Q: The target is a bacterial polyketide cyclase: MIFQKGYNHLYKYITTEKLVWKKQVTIKTKATPEQVWKLWSDVDNWNSWDTQTEYSSLNGDFEVGTELIIKPAGGPKSKCKLIEVSPKKSFTVLGSLPLTKMYFIHELEKKGSETSITHSVEMKGPLTFMFSRIIGKNMEEELKEAMDNLSKMAENS

The starting nanobody, numbered sequentially, is: QVQLAESGGGLVQPGGSLRLSCSASGGSGEIDWMGWYRQAPGKQRELVASIVTTGSGKTNYADSVKGRFTISRDNVEKRVYLEMNNLKPEDTAVYYCNAWTQSGDYWGQGTQVTVSS

In silico complex, binder last:
Amino acid sequence: MIFQKGYNHLYKYITTEKLVWKKQVTIKTKATPEQVWKLWSDVDNWNSWDTQTEYSSLNGDFEVGTELIIKPAGGPKSKCKLIEVSPKKSFTVLGSLPLTKMYFIHELEKKGSETSITHSVEMKGPLTFMFSRIIGKNMEEELKEAMDNLSKMAENS
Amino acid sequence: QVQLAESGGGLVQPGGSLRLSCSASGGSGEIDWMGWYRQAPGKQRELVASIVTTGSGKTNYADSVKGRFTISRDNVEKRVYLEMNNLKPEDTAVYYCNAWTQSGDYWGQGTQVTVSS
């Protein structure tokens, strides 16, 4: 019993670290936070800058509690929720895969004449290892491409 | 299928306090997010407070209640609370508990809160 409890505690710690997967990309843009926010909050047109999104739609206003539908290229449509919205600063979308939760974190920071854009993806749950191999294989490259497109579009707006 | 039951509503004077409770039962999936909504007569339903019930525990509040209301969860049960302090007449509404899961979006029947002198 004591060894099993200690082993289970260590296993839980190790599993939690192995089951928590994160990828993050930061770029700088000449666009203002307001210009980037306009494109971020326009969920229905995310496919205009993110080629990895086939379509997306927002079921309501861009605010905490609103549901989104996201259909990624090459994957199934999924139901998601806005769980954090700080206008012109950040927002977070919660998504689900079987036994795995995904957090899509978006952050802006004004730095002098430039703006830093950070996109982060986190996966948590029992099947994170499996989904990180499938979805996460090209994640950094795909994030960078989408963010570069976003930046160029925001700068010209 | 998740079933939600609200309790704790009632009549209170301005400046008073109430604590709403929402219990979840049934269902086979994990509840990922819970929110308290309210709807006053003739108005649209609005989100008052929310909490991510998996992972971070991140909370969010409508500007109209920030600093007066606190959402929390019971780590032992599928239960969420809304502590409402310094209540005002404009807080009068039916309050609904909402649970968001991978399989569905579930609502309680609502509990009336009336703030009147």

A: All structures and binding changes here are computed by a prediction model rather than measured.

Q: Is binding to the target enhanced by the T53->L substitution in CDR2?

A: No, predicted binding is essentially unaltered. Neither threonine nor leucine makes steady contact with the target. The neighboring binder residue T54 gains a hydrogen bond to target Y103, to no evident benefit. The starting design remains the incumbent.

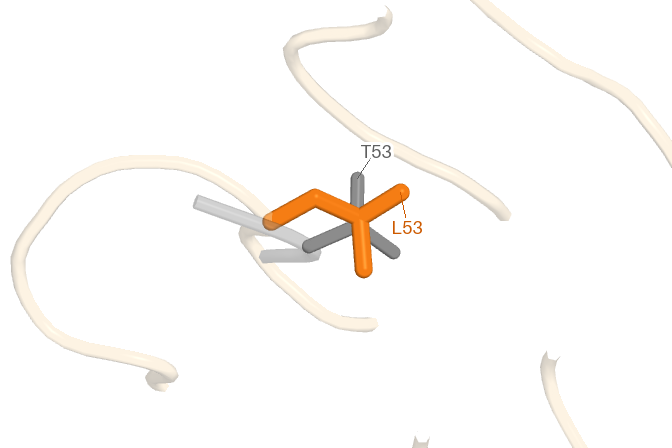
T53->L, with no target residue near enough to draw; close-ups show the old side chain in gray, the new in orange and target residues in blue. Only one of the repeated predictions is pictured each time, with dashes for its possible hydrogen bonds; the text counts only contacts that most of the models share.

Q: Is S56->D, also in CDR2, likely to hurt the interaction?

A: No, it is predicted to help. Serine has no stable contact, while aspartate just reaches target K124. The contact is faint, but attraction between opposite charges may explain the gain. This candidate becomes the incumbent.

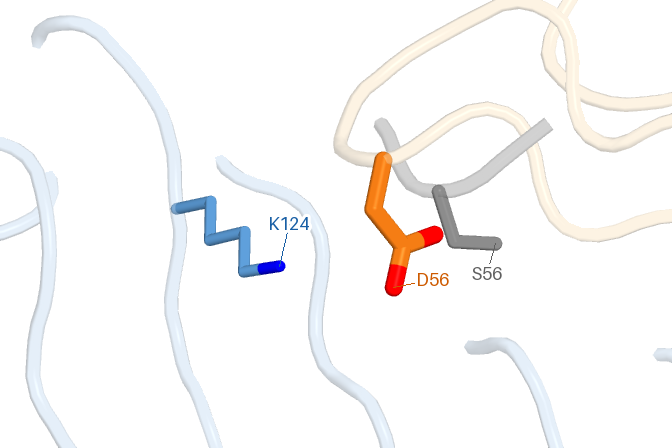
S56->D beside target K124.

Q: State how D32->I in CDR1 alters the interaction.

A: The predicted interaction is diminished. The aspartate lies against target K101 and forms a salt bridge with it. Isoleucine packs against target L94 and K101 but cannot pair with the charge, and binder K58 loses contact with target E84. Hydrophobic packing seems a poor exchange for the salt bridge, so D32 stays.

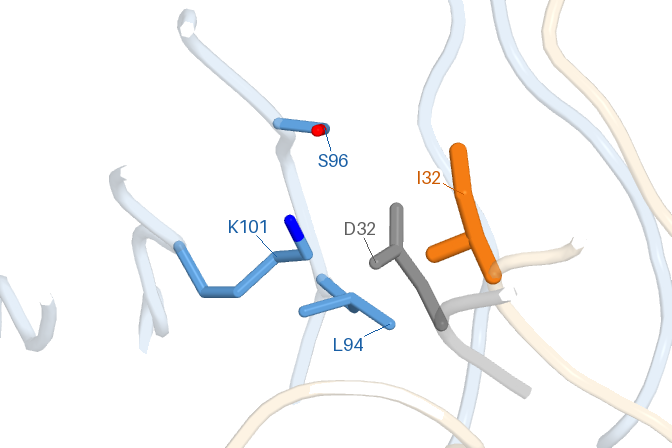
D32->I among target L94, S96 and K101.

Q: Would ordering Q102->M, in CDR3, give me a better binder?

A: No, a worse one is predicted. Both side chains rest against target S96, so the contacts do not explain the drop. Glutamine's polar amide may suit the surroundings of that serine better.

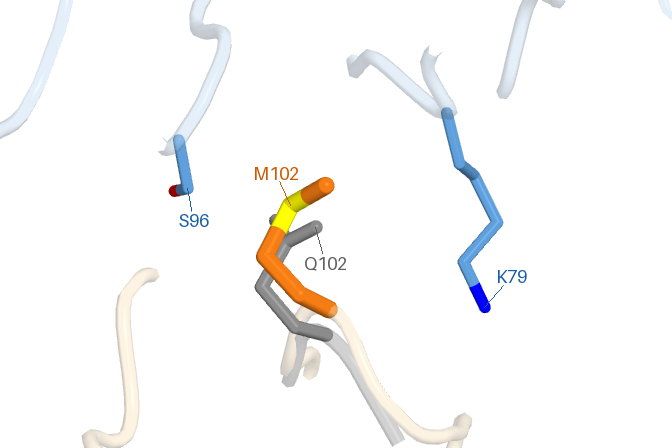
Q102->M near target K79 and S96.

Q: Does S103->I in CDR3 enhance binding?

A: No, the prediction is about the same. Serine and isoleucine each only graze target K79, so the extra hydrophobic bulk apparently finds little to engage. The incumbent stands.

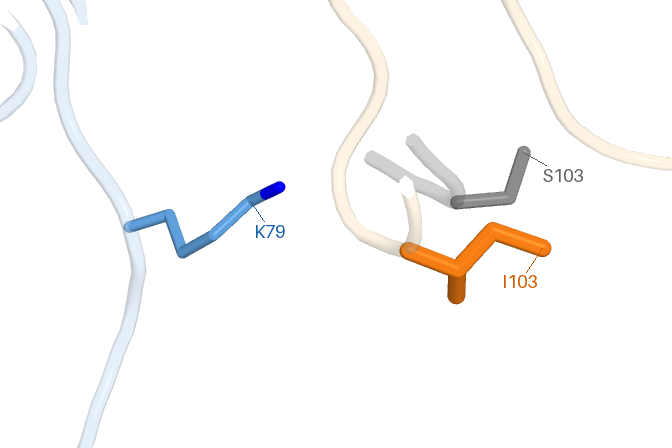
S103->I beside target K79.

Q: Is G104->N, next along CDR3, likely to hurt?

A: Yes, it is predicted to hurt. Asparagine, like glycine, only brushes target K79, but other contacts change. Binder S103 gains hydrogen bonds to K79 and binder T54 gains one to target Y103, while binder Q102 leaves target S96. Glycine may allow a loop shape that a side chain disturbs.

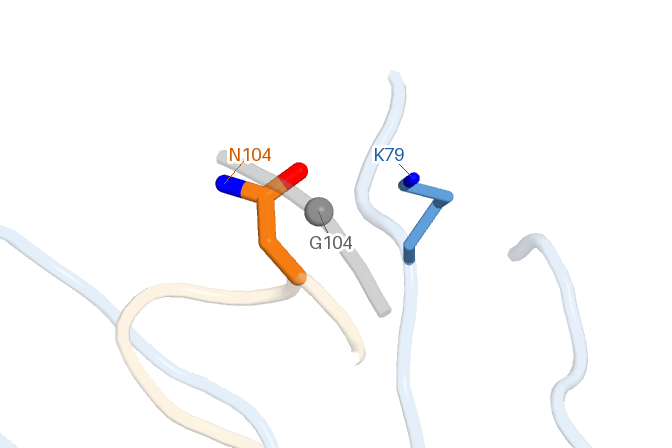
G104->N beside target K79.

Q: How does D32->N in CDR1 alter the interaction?

A: The predicted interaction is greatly diminished. Asparagine still packs against target K101 and hydrogen-bonds to target Y103, but the salt bridge is gone and the binder shifts. Binder Y37 gains hydrogen bonds to target G65 and K81, and binder N98 to K81. Meanwhile, binder W100 loses its hydrogen bond to target E67, and Q102 its contact with target S96. Asparagine is nearly aspartate's shape, which points to the charge as what matters.

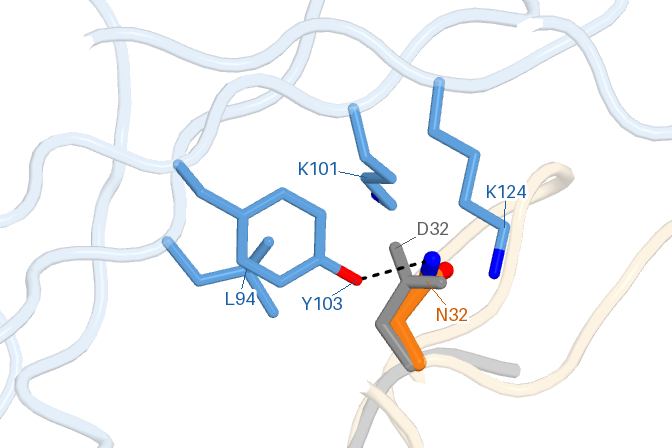
D32->N with target L94, K101, Y103 and K124, the old binder laid onto the new pose.

Q: Would Q102->Y in CDR3 give me a better binder?

A: No, a far worse one is predicted. Tyrosine makes a backbone hydrogen bond to target K79 but gives up glutamine's packing against target S96. Methionine keeps that packing and still falls short, so the site probably favors a side chain that is both slender and polar.

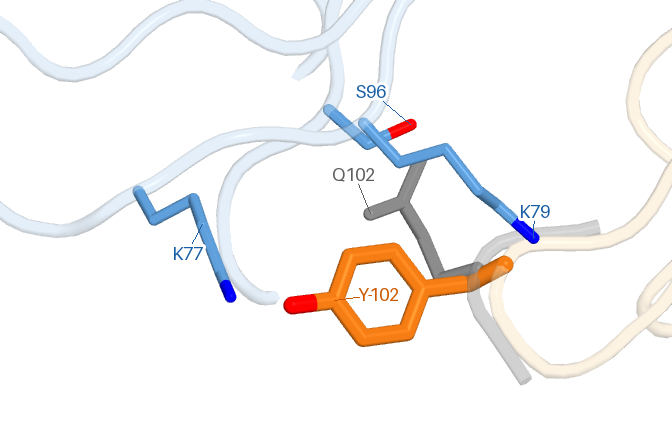
Q102->Y near target K77, K79 and S96.

Q: Is binding enhanced by W33->Q in CDR1?

A: No, predicted binding falls sharply. The tryptophan spreads over target G65, K81 and I83, and with glutamine the model finds no reliable placement for the binder. A broad ring can cover the surface beside a glycine and the carbon portions of the other two side chains, which glutamine probably cannot.

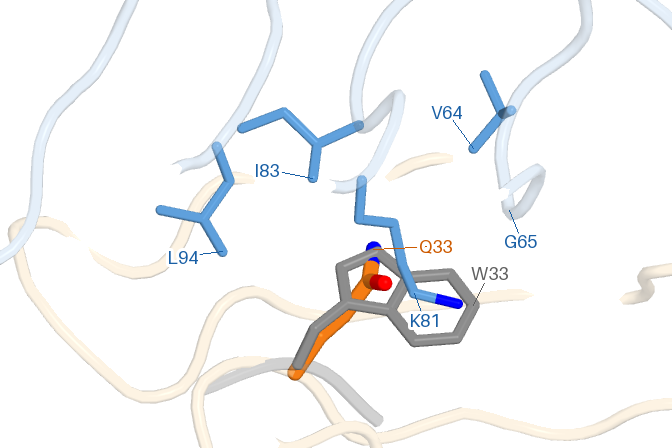
W33->Q laid onto the earlier pose, with target V64, G65, K81, I83 and L94.

Q: Is G104->D in CDR3 likely to hurt the interaction?

A: Yes, the model expects it to. Aspartate only skims target K79, as glycine does, and forms no salt bridge. The contacts leave the loss unexplained, though it fits a loop that prefers glycine.

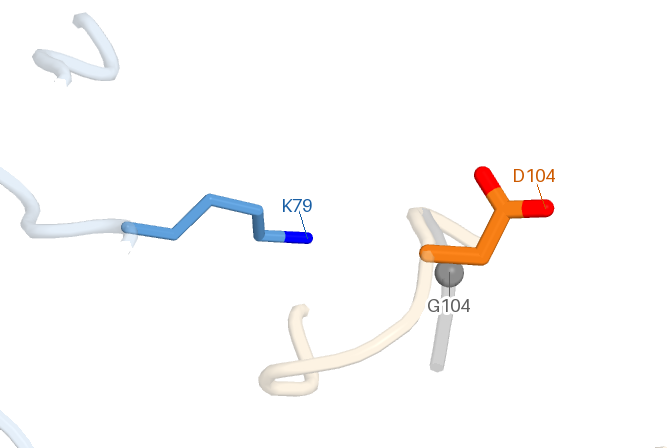
G104->D beside target K79, the old binder laid onto the new pose.

Q: State how G104->W alters the interaction.

A: The predicted interaction is strongly diminished. Even tryptophan hardly meets target K79. Binder S103 gains packing and a hydrogen bond with K79, and binder D105 a salt bridge with target K81, but Q102 again leaves target S96. All three replacements fare worse than glycine, the bulkiest most of all, suggesting that this position shapes the loop.

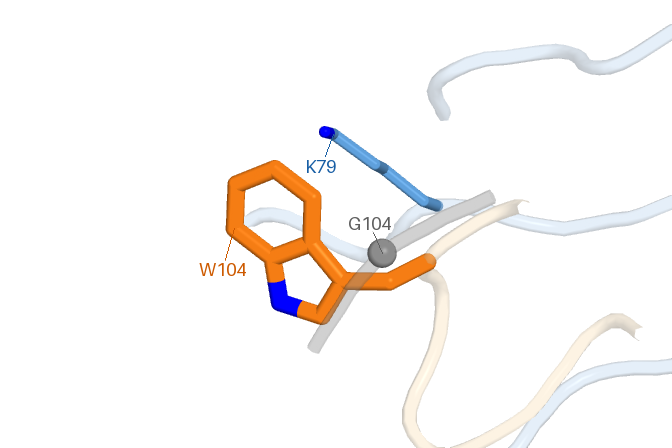
G104->W beside target K79.

Q: Would ordering D32->G, in CDR1, give me a better binder?

A: No, it is predicted to be much worse. Glycine loses the salt bridge and packing with target K101, keeping only glancing contact with it and L94. Binder K58 also comes away from target E84. Hydrophobic, polar and minimal replacements all lose ground, and all lack the negative charge.

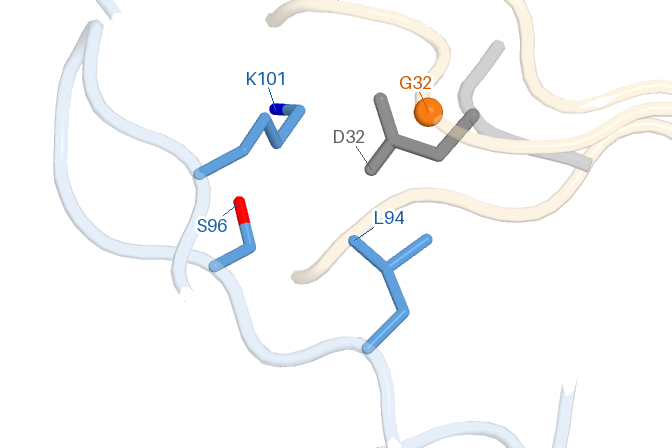
D32->G among target L94, S96 and K101.

Q: Does D105->W in CDR3 enhance binding?

A: No, predicted binding is greatly diminished, and the binder has no dependable pose. The aspartate makes no steady target contact, so no lost contact accounts for this. Tryptophan might distort the loop, or the negative charge might help at a distance on this lysine-rich face.

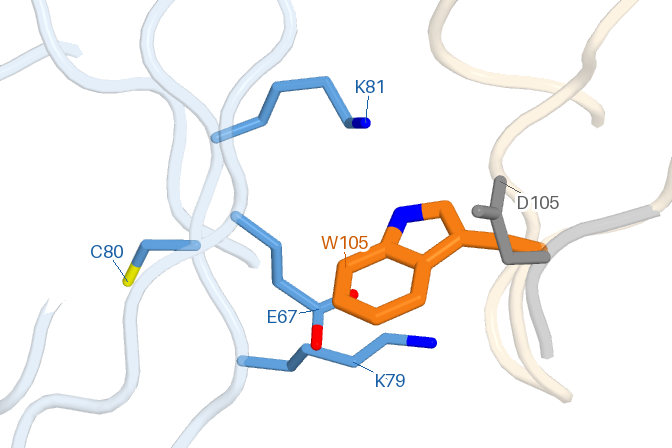
D105->W laid onto the earlier pose, with target E67, K79, C80 and K81.

Q: Is W100->L in CDR3 likely to hurt?

A: Yes, severely, by the prediction. The tryptophan packs against target K79, C80, K81 and L94 and hydrogen-bonds to E67. With leucine, the model cannot place the binder with confidence. Leucine lacks both the wide ring and its hydrogen-bond donor, so hydrophobicity alone seems insufficient.

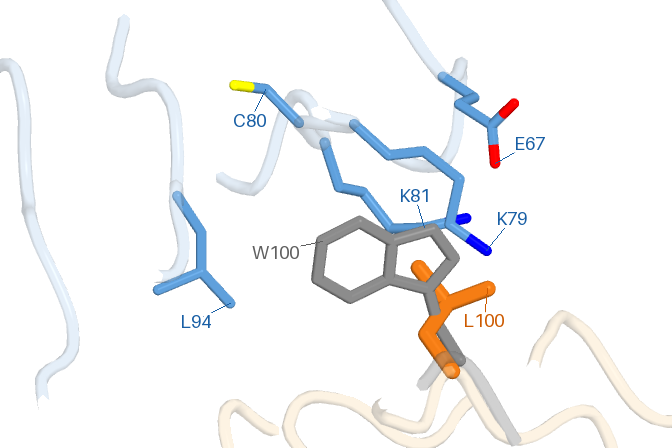
W100->L laid onto the earlier pose, with target E67, K79, C80, K81 and L94.

Q: How does T54->P in CDR2 alter the interaction?

A: The predicted interaction is enhanced. Threonine lightly touches target K101 and Y103, and proline only K101, but the neighbors engage more closely. Binder V52 now packs against K101, the backbone of binder T53 hydrogen-bonds to it, and binder D56 hydrogen-bonds to Y103, although binder K58 leaves target E84. Proline's constrained backbone may hold the loop in a favorable shape. This candidate becomes the incumbent, carrying S56->D with it.

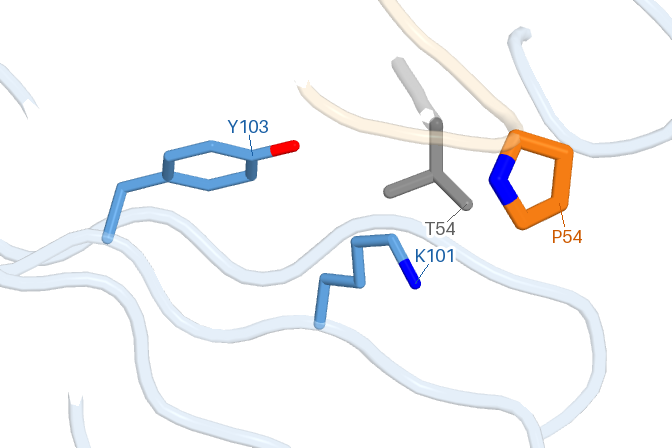
T54->P near target K101 and Y103.

Q: Would D56->F in CDR2 give me a better binder?

A: No, a worse one is predicted. In the incumbent, the aspartate hydrogen-bonds to target Y103 and packs against K124 with a salt bridge. Phenylalanine trades all that for a passing touch on target E17. Aspartate outdoes both serine and phenylalanine here, plausibly through its charge, and it stays.

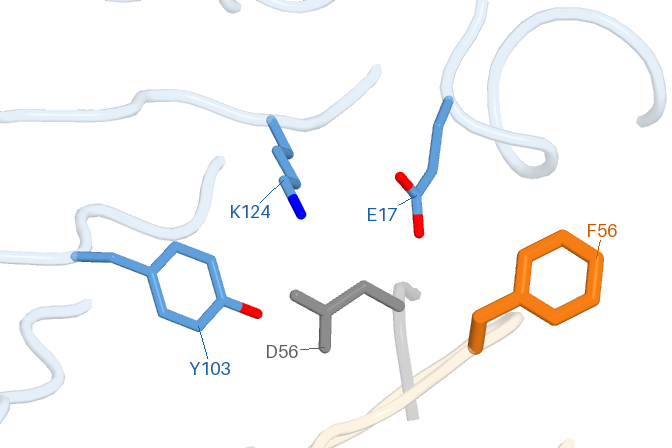
D56->F with target E17, Y103 and K124.

Q: Which design is best overall?

A: The one with S56->D and T54->P. It has a confidently modelled interface and is predicted to bind far better than the start. Its sequence is: QVQLAESGGGLVQPGGSLRLSCSASGGSGEIDWMGWYRQAPGKQRELVASIVTPGDGKTNYADSVKGRFTISRDNVEKRVYLEMNNLKPEDTAVYYCNAWTQSGDYWGQGTQVTVSS

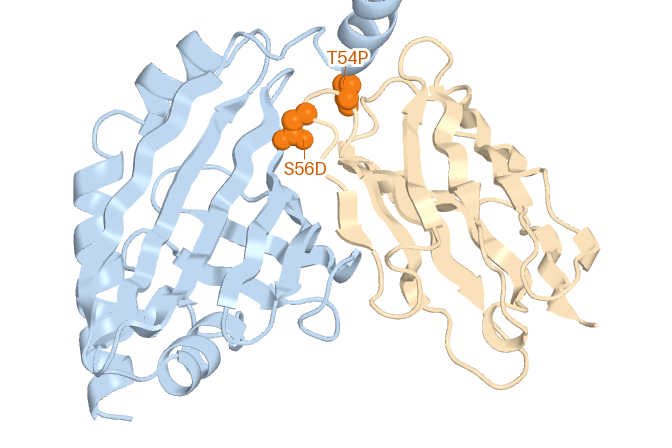
The final complex, target in pale blue and binder in pale orange, with the side chains changed by S56->D and T54->P as orange spheres.

Q: What does this target want from a binder?

A: The predictions favor two large aromatic anchors on its strands: binder W33 over target G65, K81 and I83, and binder W100 over target K79, C80 and K81, with a hydrogen bond to E67. They also favor acidic side chains facing its lysines, with binder D32 at target K101 and binder D56 at target K124 and Y103. Binder E30 pairs with K101 too, and framework L47 and N60 pack against target V64, though none of these three is tested.

In the binder's loops, the model prefers proline at 54, glutamine at 102 against target S96, and glycine at 104. Positions 53 and 103 accept the hydrophobic replacements tried, without gain. The predictions argue against shrinking either tryptophan, removing the charge at 32 or 56, or putting a bulky ring at 102, 104 or 105.